# Shaping a nanobody against peptidyl-prolyl cis-trans isomerase C

The target was peptidyl-prolyl cis-trans isomerase C, or one domain of it.

Target sequence: MTSVNASHILVKTEKEALDILHQIVAKEITFEDAARKYSFCPSKRQGGSLGNFGKGMMVQEFEEACFSDKNKVGDVVGPIKTQFGFHLIKINSRN

Starting nanobody, numbered sequentially along the chain: QVQLVETGGGLVQPGGSLRLSCAASGFTFSDSGMGWARQVPGKGLEWVSYIYDSGSTNYQDSVKGRFTISRDNAKSTVYLQMNSLKPEDTAVYYCATGEPVPLGGRGGNSWGQGTQVTVSS

Folding the sequences together gives this model.
């Protein structure tokens, strides 16, 4: 039933993630351009886009951020820590 | 069409070693991250190791120092060298391409069919 379309940026440290978040909030860089510039993940080539996914498809910490009622479509959420580092997540849409 | 074919699994005694290989096709291998996840009996799917397109690596804490992920872009192949194997490492091991965040084959990742590794006395 419920799915989310989200994008993310993965970096190694919380400080890097916060610095990038501040740049995005200040509109110094778009989320997508920040993903292209800073993210370690292959999705950076698509502006961080992960496409659509449902519950049970992502690592727990990422899933909780994406499906939480407290996070609105259009918000940038994070930093979220996973075993891979620190993520910034943009929720693009929900079904 | 993306295809991932794992080989190298089997039965091994504790303390032994195995080398897993994953031959990939149907996409630009050098632009993609590759990883190994495992399904431990009675547990969910978990990432074991991931190697970025840059060559940087990540490991689950329980395998650090024992497992080594590597890639050969010319052969479109990713490897997992597993040393000092423990019974707890018994699982079906899956090769994957895509993001290190998705599990279970969604979110743009593609997964192989898996290879069984059994560590038993």
């Amino acid at each position: 039933m419920t799915s989310v379309n989200a994008s993310h940026i993965l970096v190694k440290t919380e400080k890097e993630a916060l610095d990038i978040l501040h740049q995005i909030v200040a509109k110094e860089i778009t989320f997508e351009d920040a993903a292209r510039k800073y993210s370690f993940c292959p999705s950076k080539r698509q502006g961080g886009s992960l496409g659509n996914f449902g519950k049970g498809m992502m690592v727990q910490e990422f899933e909780e951020a994406c499906f939480s009622d407290k996070n609105k479509v259009g918000d940038v959420v994070g930093p979220i820590k996973t075993q891979f580092g620190f993520h910034l997540i943009k929720i693009n849409s929900r079904n | 069409q993306v295809q991932l074919v794992e080989t190298g699994g089997g039965l091994v005694q504790p303390g032994g070693s195995l080398r897993l290989s994953c031959a990939a096709s149907g996409f630009t291998f050098s632009d993609s991250g590759m990883g190994w996840a495992r399904q431990v009996p009675g547990k969910g799917l978990e990432w074991v190791s991931y190697i970025y397109d840059s060559g940087s690596t990540n490991y689950q804490d329980s395998v650090k120092g024992r497992f080594t992920i590597s890639r050969d872009n010319a052969k479109s192949t990713v490897y997992l060298q597993m040393n000092s194997l423990k019974p707890e490492d018994t699982a079906v091991y899956y090769c994957a391409t895509g993001e290190p965040v998705p599990l279970g084959g969604r979110g743009g990742n593609s997964w192989g069919q898996g290879t069984q590794v059994t560590v038993s006395s």

Nothing was measured in a laboratory: every structure and every outcome described here was computed.

## CDR2 and the neighbouring loops

With Y50I, predicted affinity diminished relative to the starting design. The binder's Tyr50, in CDR2, had only grazed target Pro42 and Phe84, yet the isoleucine design could not be docked with confidence. Such light contacts did not explain the loss, though the ring may have supported neighbouring side chains. The starting sequence remained the working design.

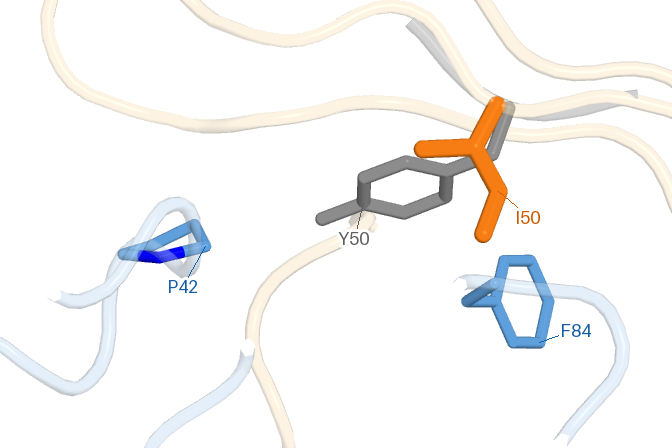
Y50I near target Pro42 and Phe84, with the variant laid onto the earlier pose and the old side chain in gray, the new in orange and target residues in blue. Each close-up shows one of several predicted models, with close polar atoms joined by dashes; the text goes by what most predictions agree on, which may be fewer bonds.

Swapping in S30E/S56V/P102G produced a much stronger predicted binder, which became the working design. Position 30 in CDR1 stayed clear of the target, while the new Val56 in CDR2 settled against target Phe40. In CDR3, Pro102 had rested on target Met58, and glycine only skimmed Met57 and Met58. Binder Asp31 gained a salt bridge to target Arg45, and binder Trp47 and Val101 gained packing against Gln83 and Val59, respectively. No single mutation could be credited.

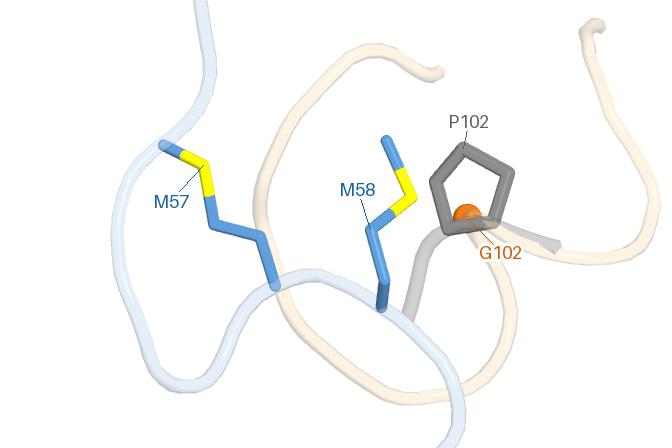
P102G beside target Met57 and Met58.

The design G33D/N58T/G102D gave a large predicted loss and was dropped. The binder's Asp33 brushed target Phe40 and Pro42, its Thr58 met Phe84 as asparagine had, and its Asp102 lay against Met58. Among other shifts, binder Gly105 lost a backbone hydrogen bond to target Met57, while Leu103 gained one. Placing two carboxylates beside nonpolar groups may have been costly, since a charge gives up water there without finding a partner.

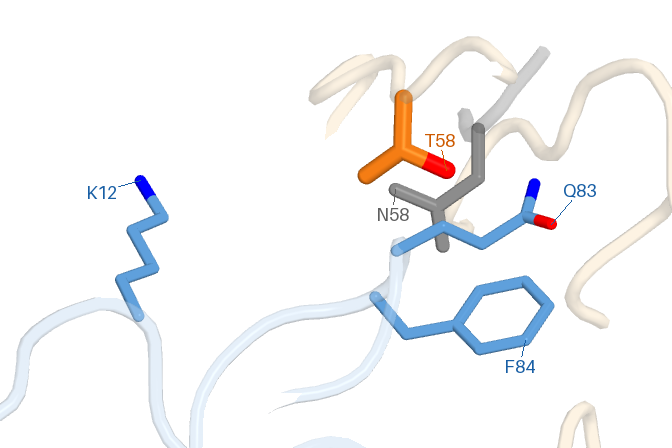
N58T with target Lys12, Gln83 and Phe84.

## The polar site at target His8 and Ser43

For E99D, modelled affinity improved over the working design, and the mutation was kept. Like glutamate, the binder's Asp99 in CDR3 hydrogen-bonded to target His8 and to both the side chain and backbone of Ser43, while packing against Cys41, Ser43 and Leu50. Binder Val101 now reached target Leu50 too. Aspartate is one methylene shorter, so it plausibly held the same network with less flexibility to lose and let the loop sit closer.

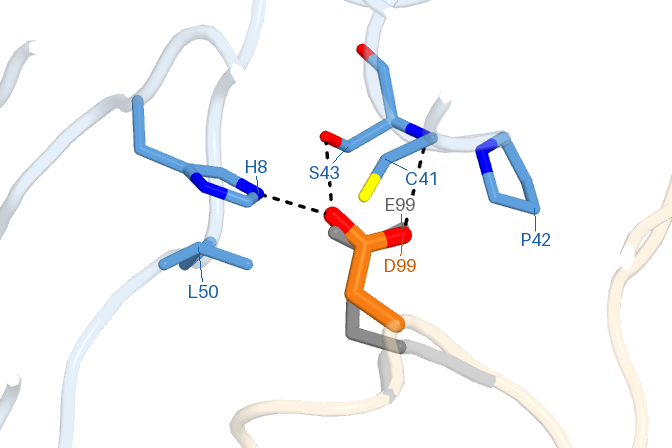
E99D among target His8, Cys41, Pro42, Ser43 and Leu50.

## Around target Phe84 and Cys41

Introducing N58Y left a much weaker predicted binder, so asparagine stayed. This CDR2 position lay against target Phe84 with either side chain, but framework Trp47 of the binder lost its hydrogen bond to target Gln83. A ring beside phenylalanine can be favourable, but here its bulk may have disturbed the fit next door.

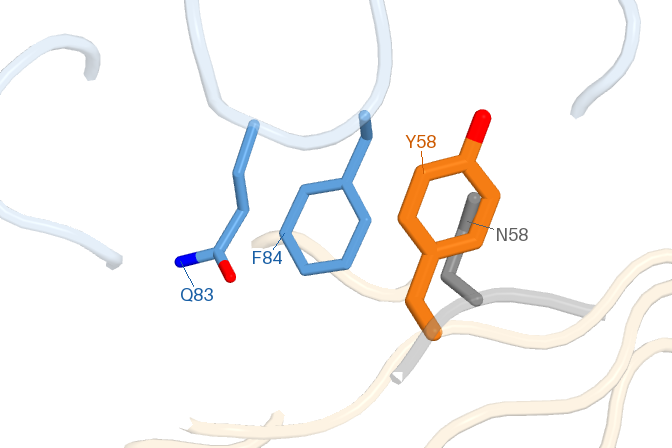
N58Y beside target Gln83 and Phe84.

S32G/P100R/G104N brought a large drop in predicted affinity and was discarded. The binder's Ser32 had lightly touched target Pro42, its Pro100 had sat against Cys41 and Phe84, and its Gly104 had skirted the loop from Gly56 to Val59. No reliable pose emerged. A long, charged arginine seemed ill suited to proline's nonpolar site, but the other mutations could also have contributed.

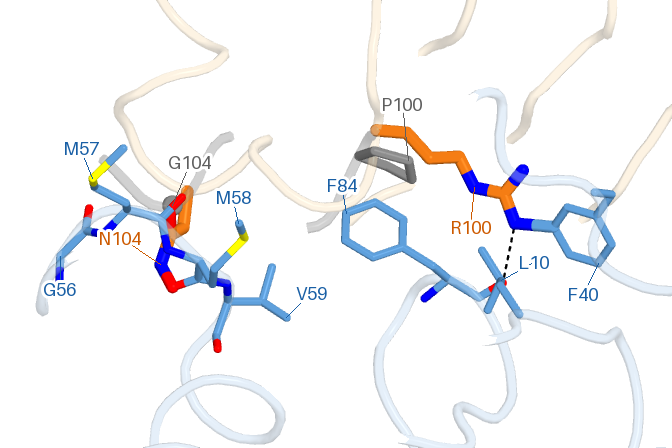
P100R and G104N with target Leu10, Phe40, Gly56, Met57, Met58, Val59 and Phe84.

Under S32V/P100A, computed affinity fell far below that of the working design, which was retained. Again the binding position was uncertain. Alanine at binder position 100 added neither charge nor bulk, suggesting that proline's ring mattered for covering target Cys41 and Phe84 or for stiffening CDR3. However, binder Ser32 had been replaced in both designs, so the two positions could not be separated.

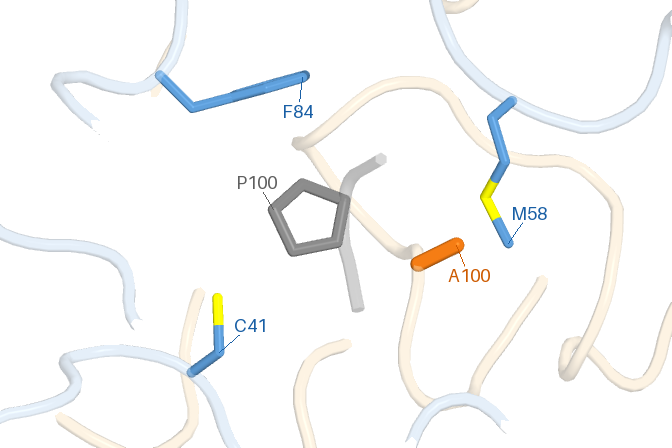
P100A near target Cys41, Met58 and Phe84, with the variant laid onto the earlier pose.

Exchanging asparagine in N58I made the binder weaker in the prediction, and the change was set aside. Isoleucine still met target Phe84, but binder Tyr52 lost its contact with target Leu10. Since neither isoleucine nor tyrosine had helped, this position apparently needed asparagine's particular shape or polarity more than added hydrophobic surface.

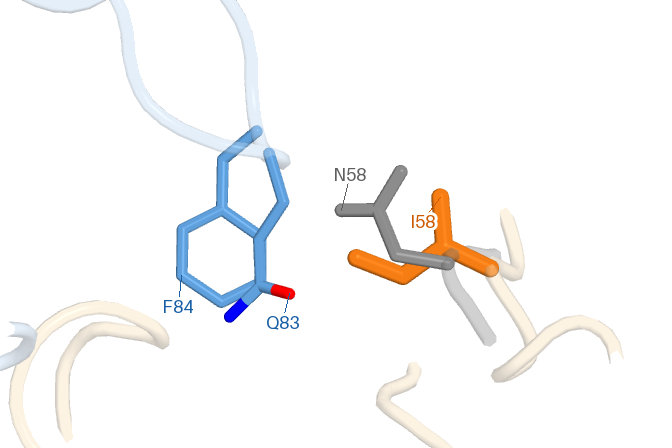
N58I beside target Gln83 and Phe84.

The combination D31Y/Y52G/V101I registered a large predicted loss and was not adopted. On the binder, it removed the Asp31 charge paired with target Arg45 and the Tyr52 ring covering Leu10 and Phe40. It also enlarged Val101, which had nestled among target Leu50, Met58, Val59 and Phe62 and made a backbone hydrogen bond to Val59. The complex could not be modelled confidently, and any of the three might have been responsible.

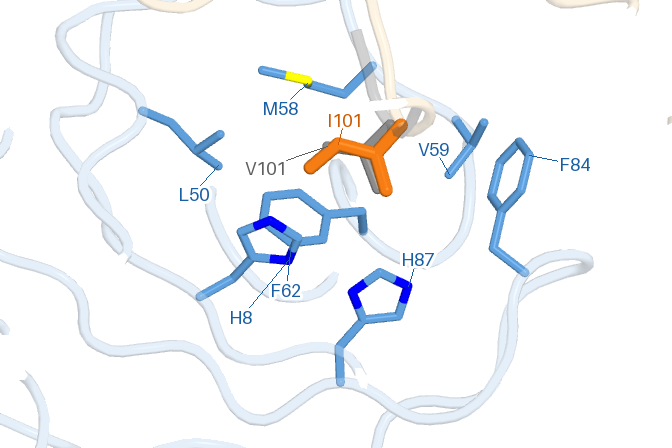
V101I among target His8, Leu50, Met58, Val59, Phe62, Phe84 and His87.

## CDR1 and the edge near target Pro42

With F29S/V56S, predicted affinity rose, giving a new working design. Binder position 29 made no lasting target contact before or after. Val56 was by then no longer holding its contact with target Phe40, and the restored serine just reached Lys12. Binder Gly107 gained a backbone hydrogen bond to target Met57, while Asp31 stopped packing against Arg45. The contacts at the mutated sites offered little explanation, so the benefit may have been indirect.

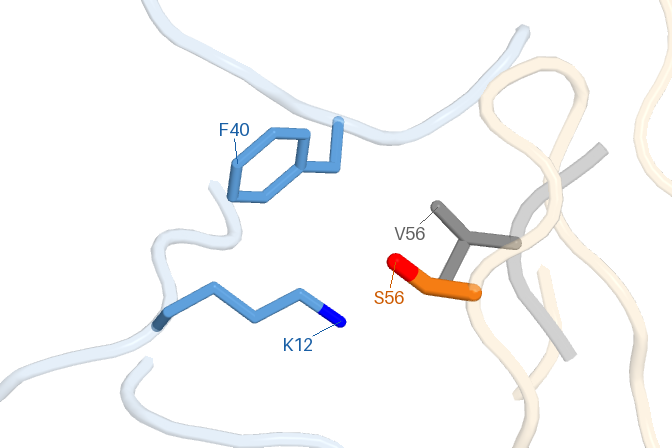
V56S near target Lys12 and Phe40.

Putting in G33E yielded a weaker predicted binder, and glycine was kept. The binder's Gly33 had made only glancing contact with target Pro42, whereas glutamate pressed against it. More contact was therefore no advantage. Proline offers no hydrogen-bond donor to a carboxylate, and the added side chain may also have crowded the site.

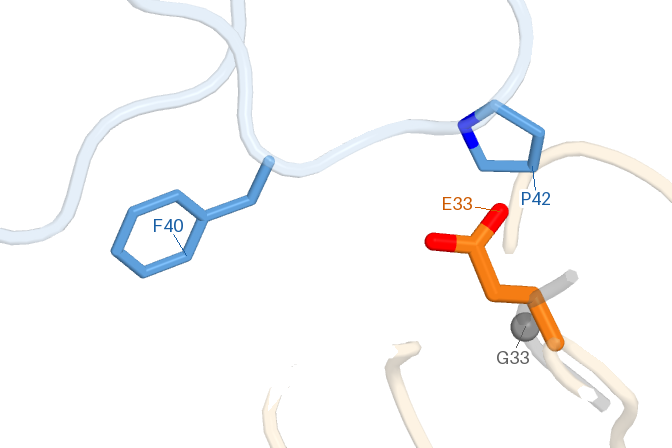
G33E beside target Phe40 and Pro42.

S32Y/G33D/G104L led to a steep predicted loss and was rejected. Binder Tyr32 found no stable partner, Asp33 lay against target Pro42, and Leu104 brushed only Met57 of the four residues glycine had skirted. Binder Trp47 lost its hold on target Gln83 and Asp99 its packing on Ser43, although Val101 gained contact with His8. The result fitted the earlier trouble with acids at position 33, without isolating it.

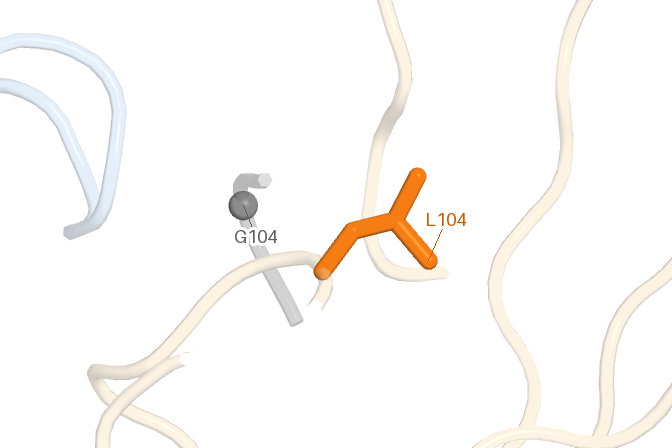
G104L, with the old binder laid onto the new pose and no target residue close enough to be drawn.

## CDR3 and CDR2 along the target's Met57 loop and Phe40

For G98W/D99F/G105Y, modelled affinity dropped sharply, and the working design stood. Three rings replaced the binder's Gly98, lightly touching target Pro42, Asp99, bonded to His8 and Ser43, and Gly105, whose backbone bonded to Met57. No trustworthy pose was found. Phenylalanine cannot make aspartate's side-chain hydrogen bonds, and the two glycine sites may have lacked room for rings.

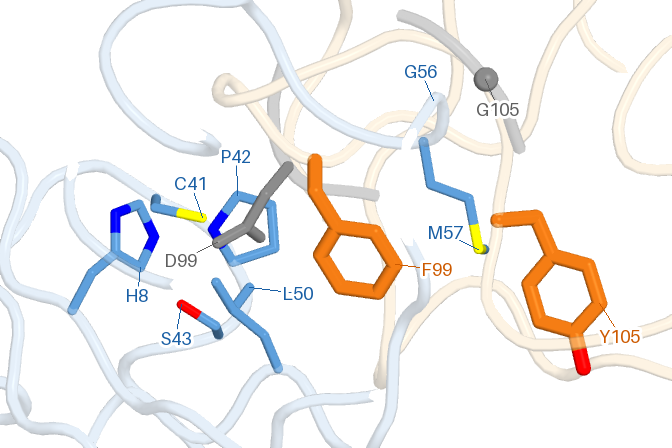
D99F and G105Y with target His8, Cys41, Pro42, Ser43, Leu50, Gly56 and Met57.

Swapping in S54D/G102Y/N109G gave a stronger predicted binder, and all three mutations were carried forward. The binder's Asp54 just reached target Phe40, and position 109 stayed out of contact. Where Gly102 had hardly met the target, tyrosine packed against Leu50 and Met58. Covering these nonpolar side chains with a broad ring was the likeliest source of the gain, though it was not tested alone.

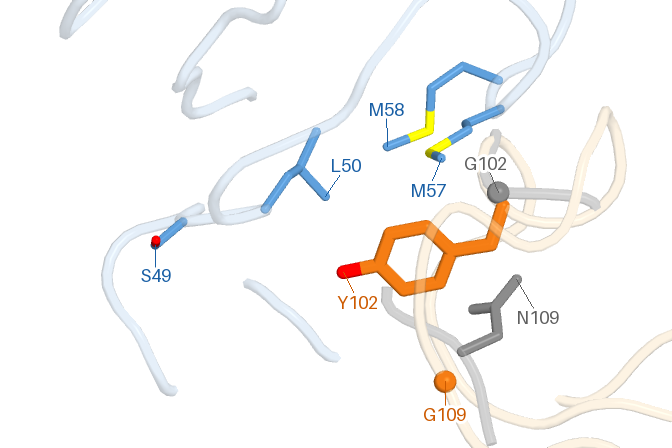
G102Y and N109G with target Ser49, Leu50, Met57 and Met58.

Y52M/P100Y/Y102M produced a large predicted loss and was abandoned. The binder docked differently. Its position 52 moved from target Leu10 and Phe40 to Pro42 and Arg45, position 100 from Cys41 and Phe84 to Met57, and position 102 from Leu50 and Met58 to Leu10 and Cys41. All three side chains remained largely hydrophobic, suggesting that their shapes had helped set the orientation.

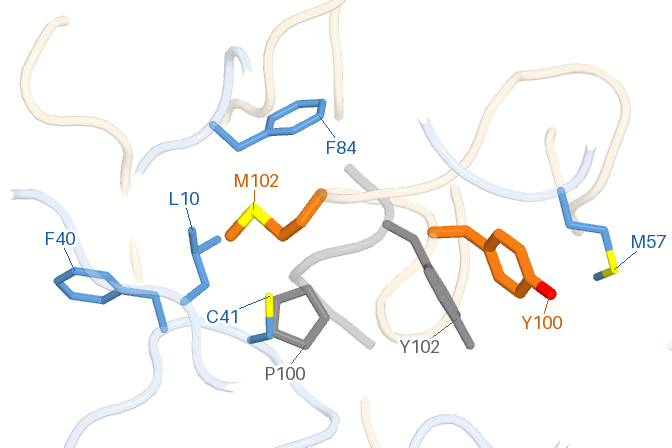
Y102M and P100Y with target Leu10, Phe40, Cys41, Met57 and Phe84, the old binder laid onto the new pose.

With Y52V/G105I/R106A, computed affinity was greatly diminished, and none was kept. The binder's Val52 met target Pro42 instead of Leu10 and Phe40, while position 106 still only grazed Met57. Binder positions 105 and 107 both lost their backbone hydrogen bonds to Met57. New bonds from binder Leu103 to Met57 and from Tyr102 to the Leu50 backbone apparently did not compensate. Valine probably lacked tyrosine's reach, and isoleucine may have restricted the CDR3 turn.

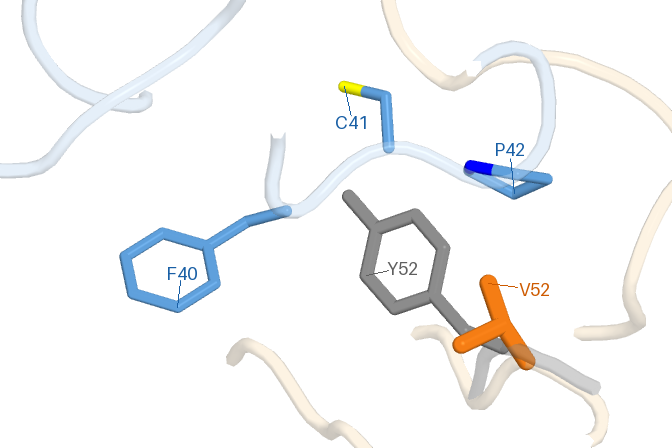
Y52V near target Phe40, Cys41 and Pro42, with the old binder laid onto the new pose.

Introducing S56A/N58G/G105N left a far weaker predicted binder, so the working design was unchanged. Binder Ala56 skimmed target Lys12 as serine had, but Gly58 gave up the contact with Phe84. Binder positions 105 and 107 again let go of target Met57, and Leu103 and Tyr102 formed the same substitute bonds. Seeing this with both a polar and a nonpolar replacement suggested that the turn depended on glycine at 105.

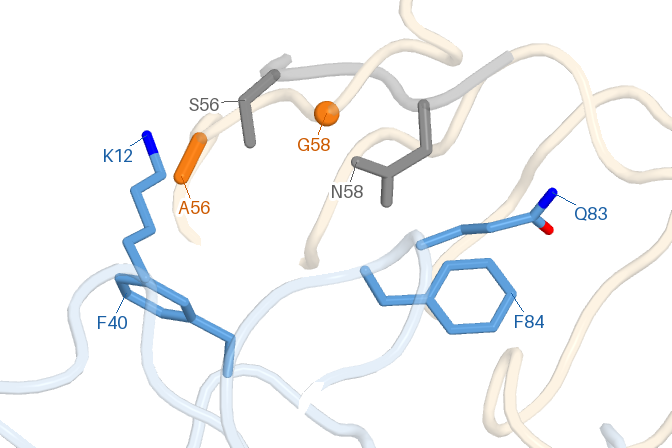
N58G and S56A with target Lys12, Phe40, Gln83 and Phe84.

## What the target wants from a binder

The best design carried F29S/S30E/S54D/E99D/P102Y/N109G relative to the start. It had a confidently modelled interface and far higher predicted affinity.

Its sequence was: QVQLVETGGGLVQPGGSLRLSCAASGFTSEDSGMGWARQVPGKGLEWVSYIYDDGSTNYQDSVKGRFTISRDNAKSTVYLQMNSLKPEDTAVYYCATGDPVYLGGRGGGSWGQGTQVTVSS

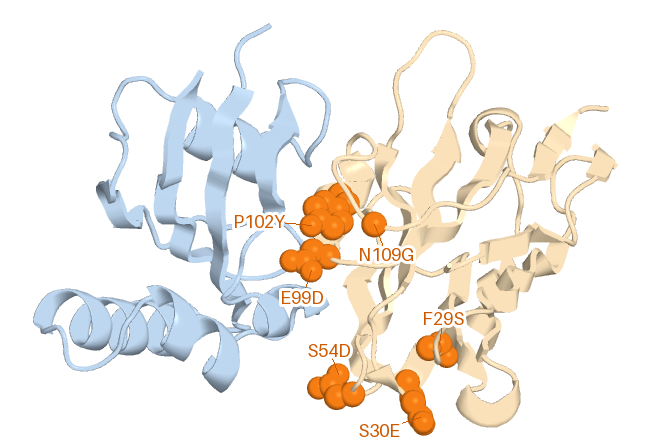
The whole final complex, with the target in pale blue, the binder in pale orange and side chains that differ from the start as orange spheres.

The predictions favoured an interface centred on CDR3. Binder position 99 did best with a short acid bonded to target His8 and Ser43, the only gain traced to a single mutation. Beside it, the favoured arrangement placed a compact proline at 100 against target Cys41 and Phe84, a valine at 101 among Leu50, Met58, Val59 and Phe62, and a tyrosine at 102 over Leu50 and Met58. Glycines at binder positions 105 and 107 offered their backbones to target Met57.

Outside CDR3, the predictions favoured binder Tyr52 over target Leu10 and Phe40, Asn58 beside Phe84, and Tyr50 despite its light contacts. Framework Trp47 packed against target Gln83 and Phe84, and both it and binder Asp61 hydrogen-bonded to Gln83.

Single mutations argued against an acid at binder position 33, tyrosine or isoleucine at 58, and isoleucine at 50. Designs that replaced Ser32, Tyr52, Pro100, Gly104 or Gly105 also had much lower predicted affinity, though always with other mutations present. Overall, the predictions favoured side chains that fitted the target's nonpolar patches and satisfied its polar site while leaving CDR3 free to turn.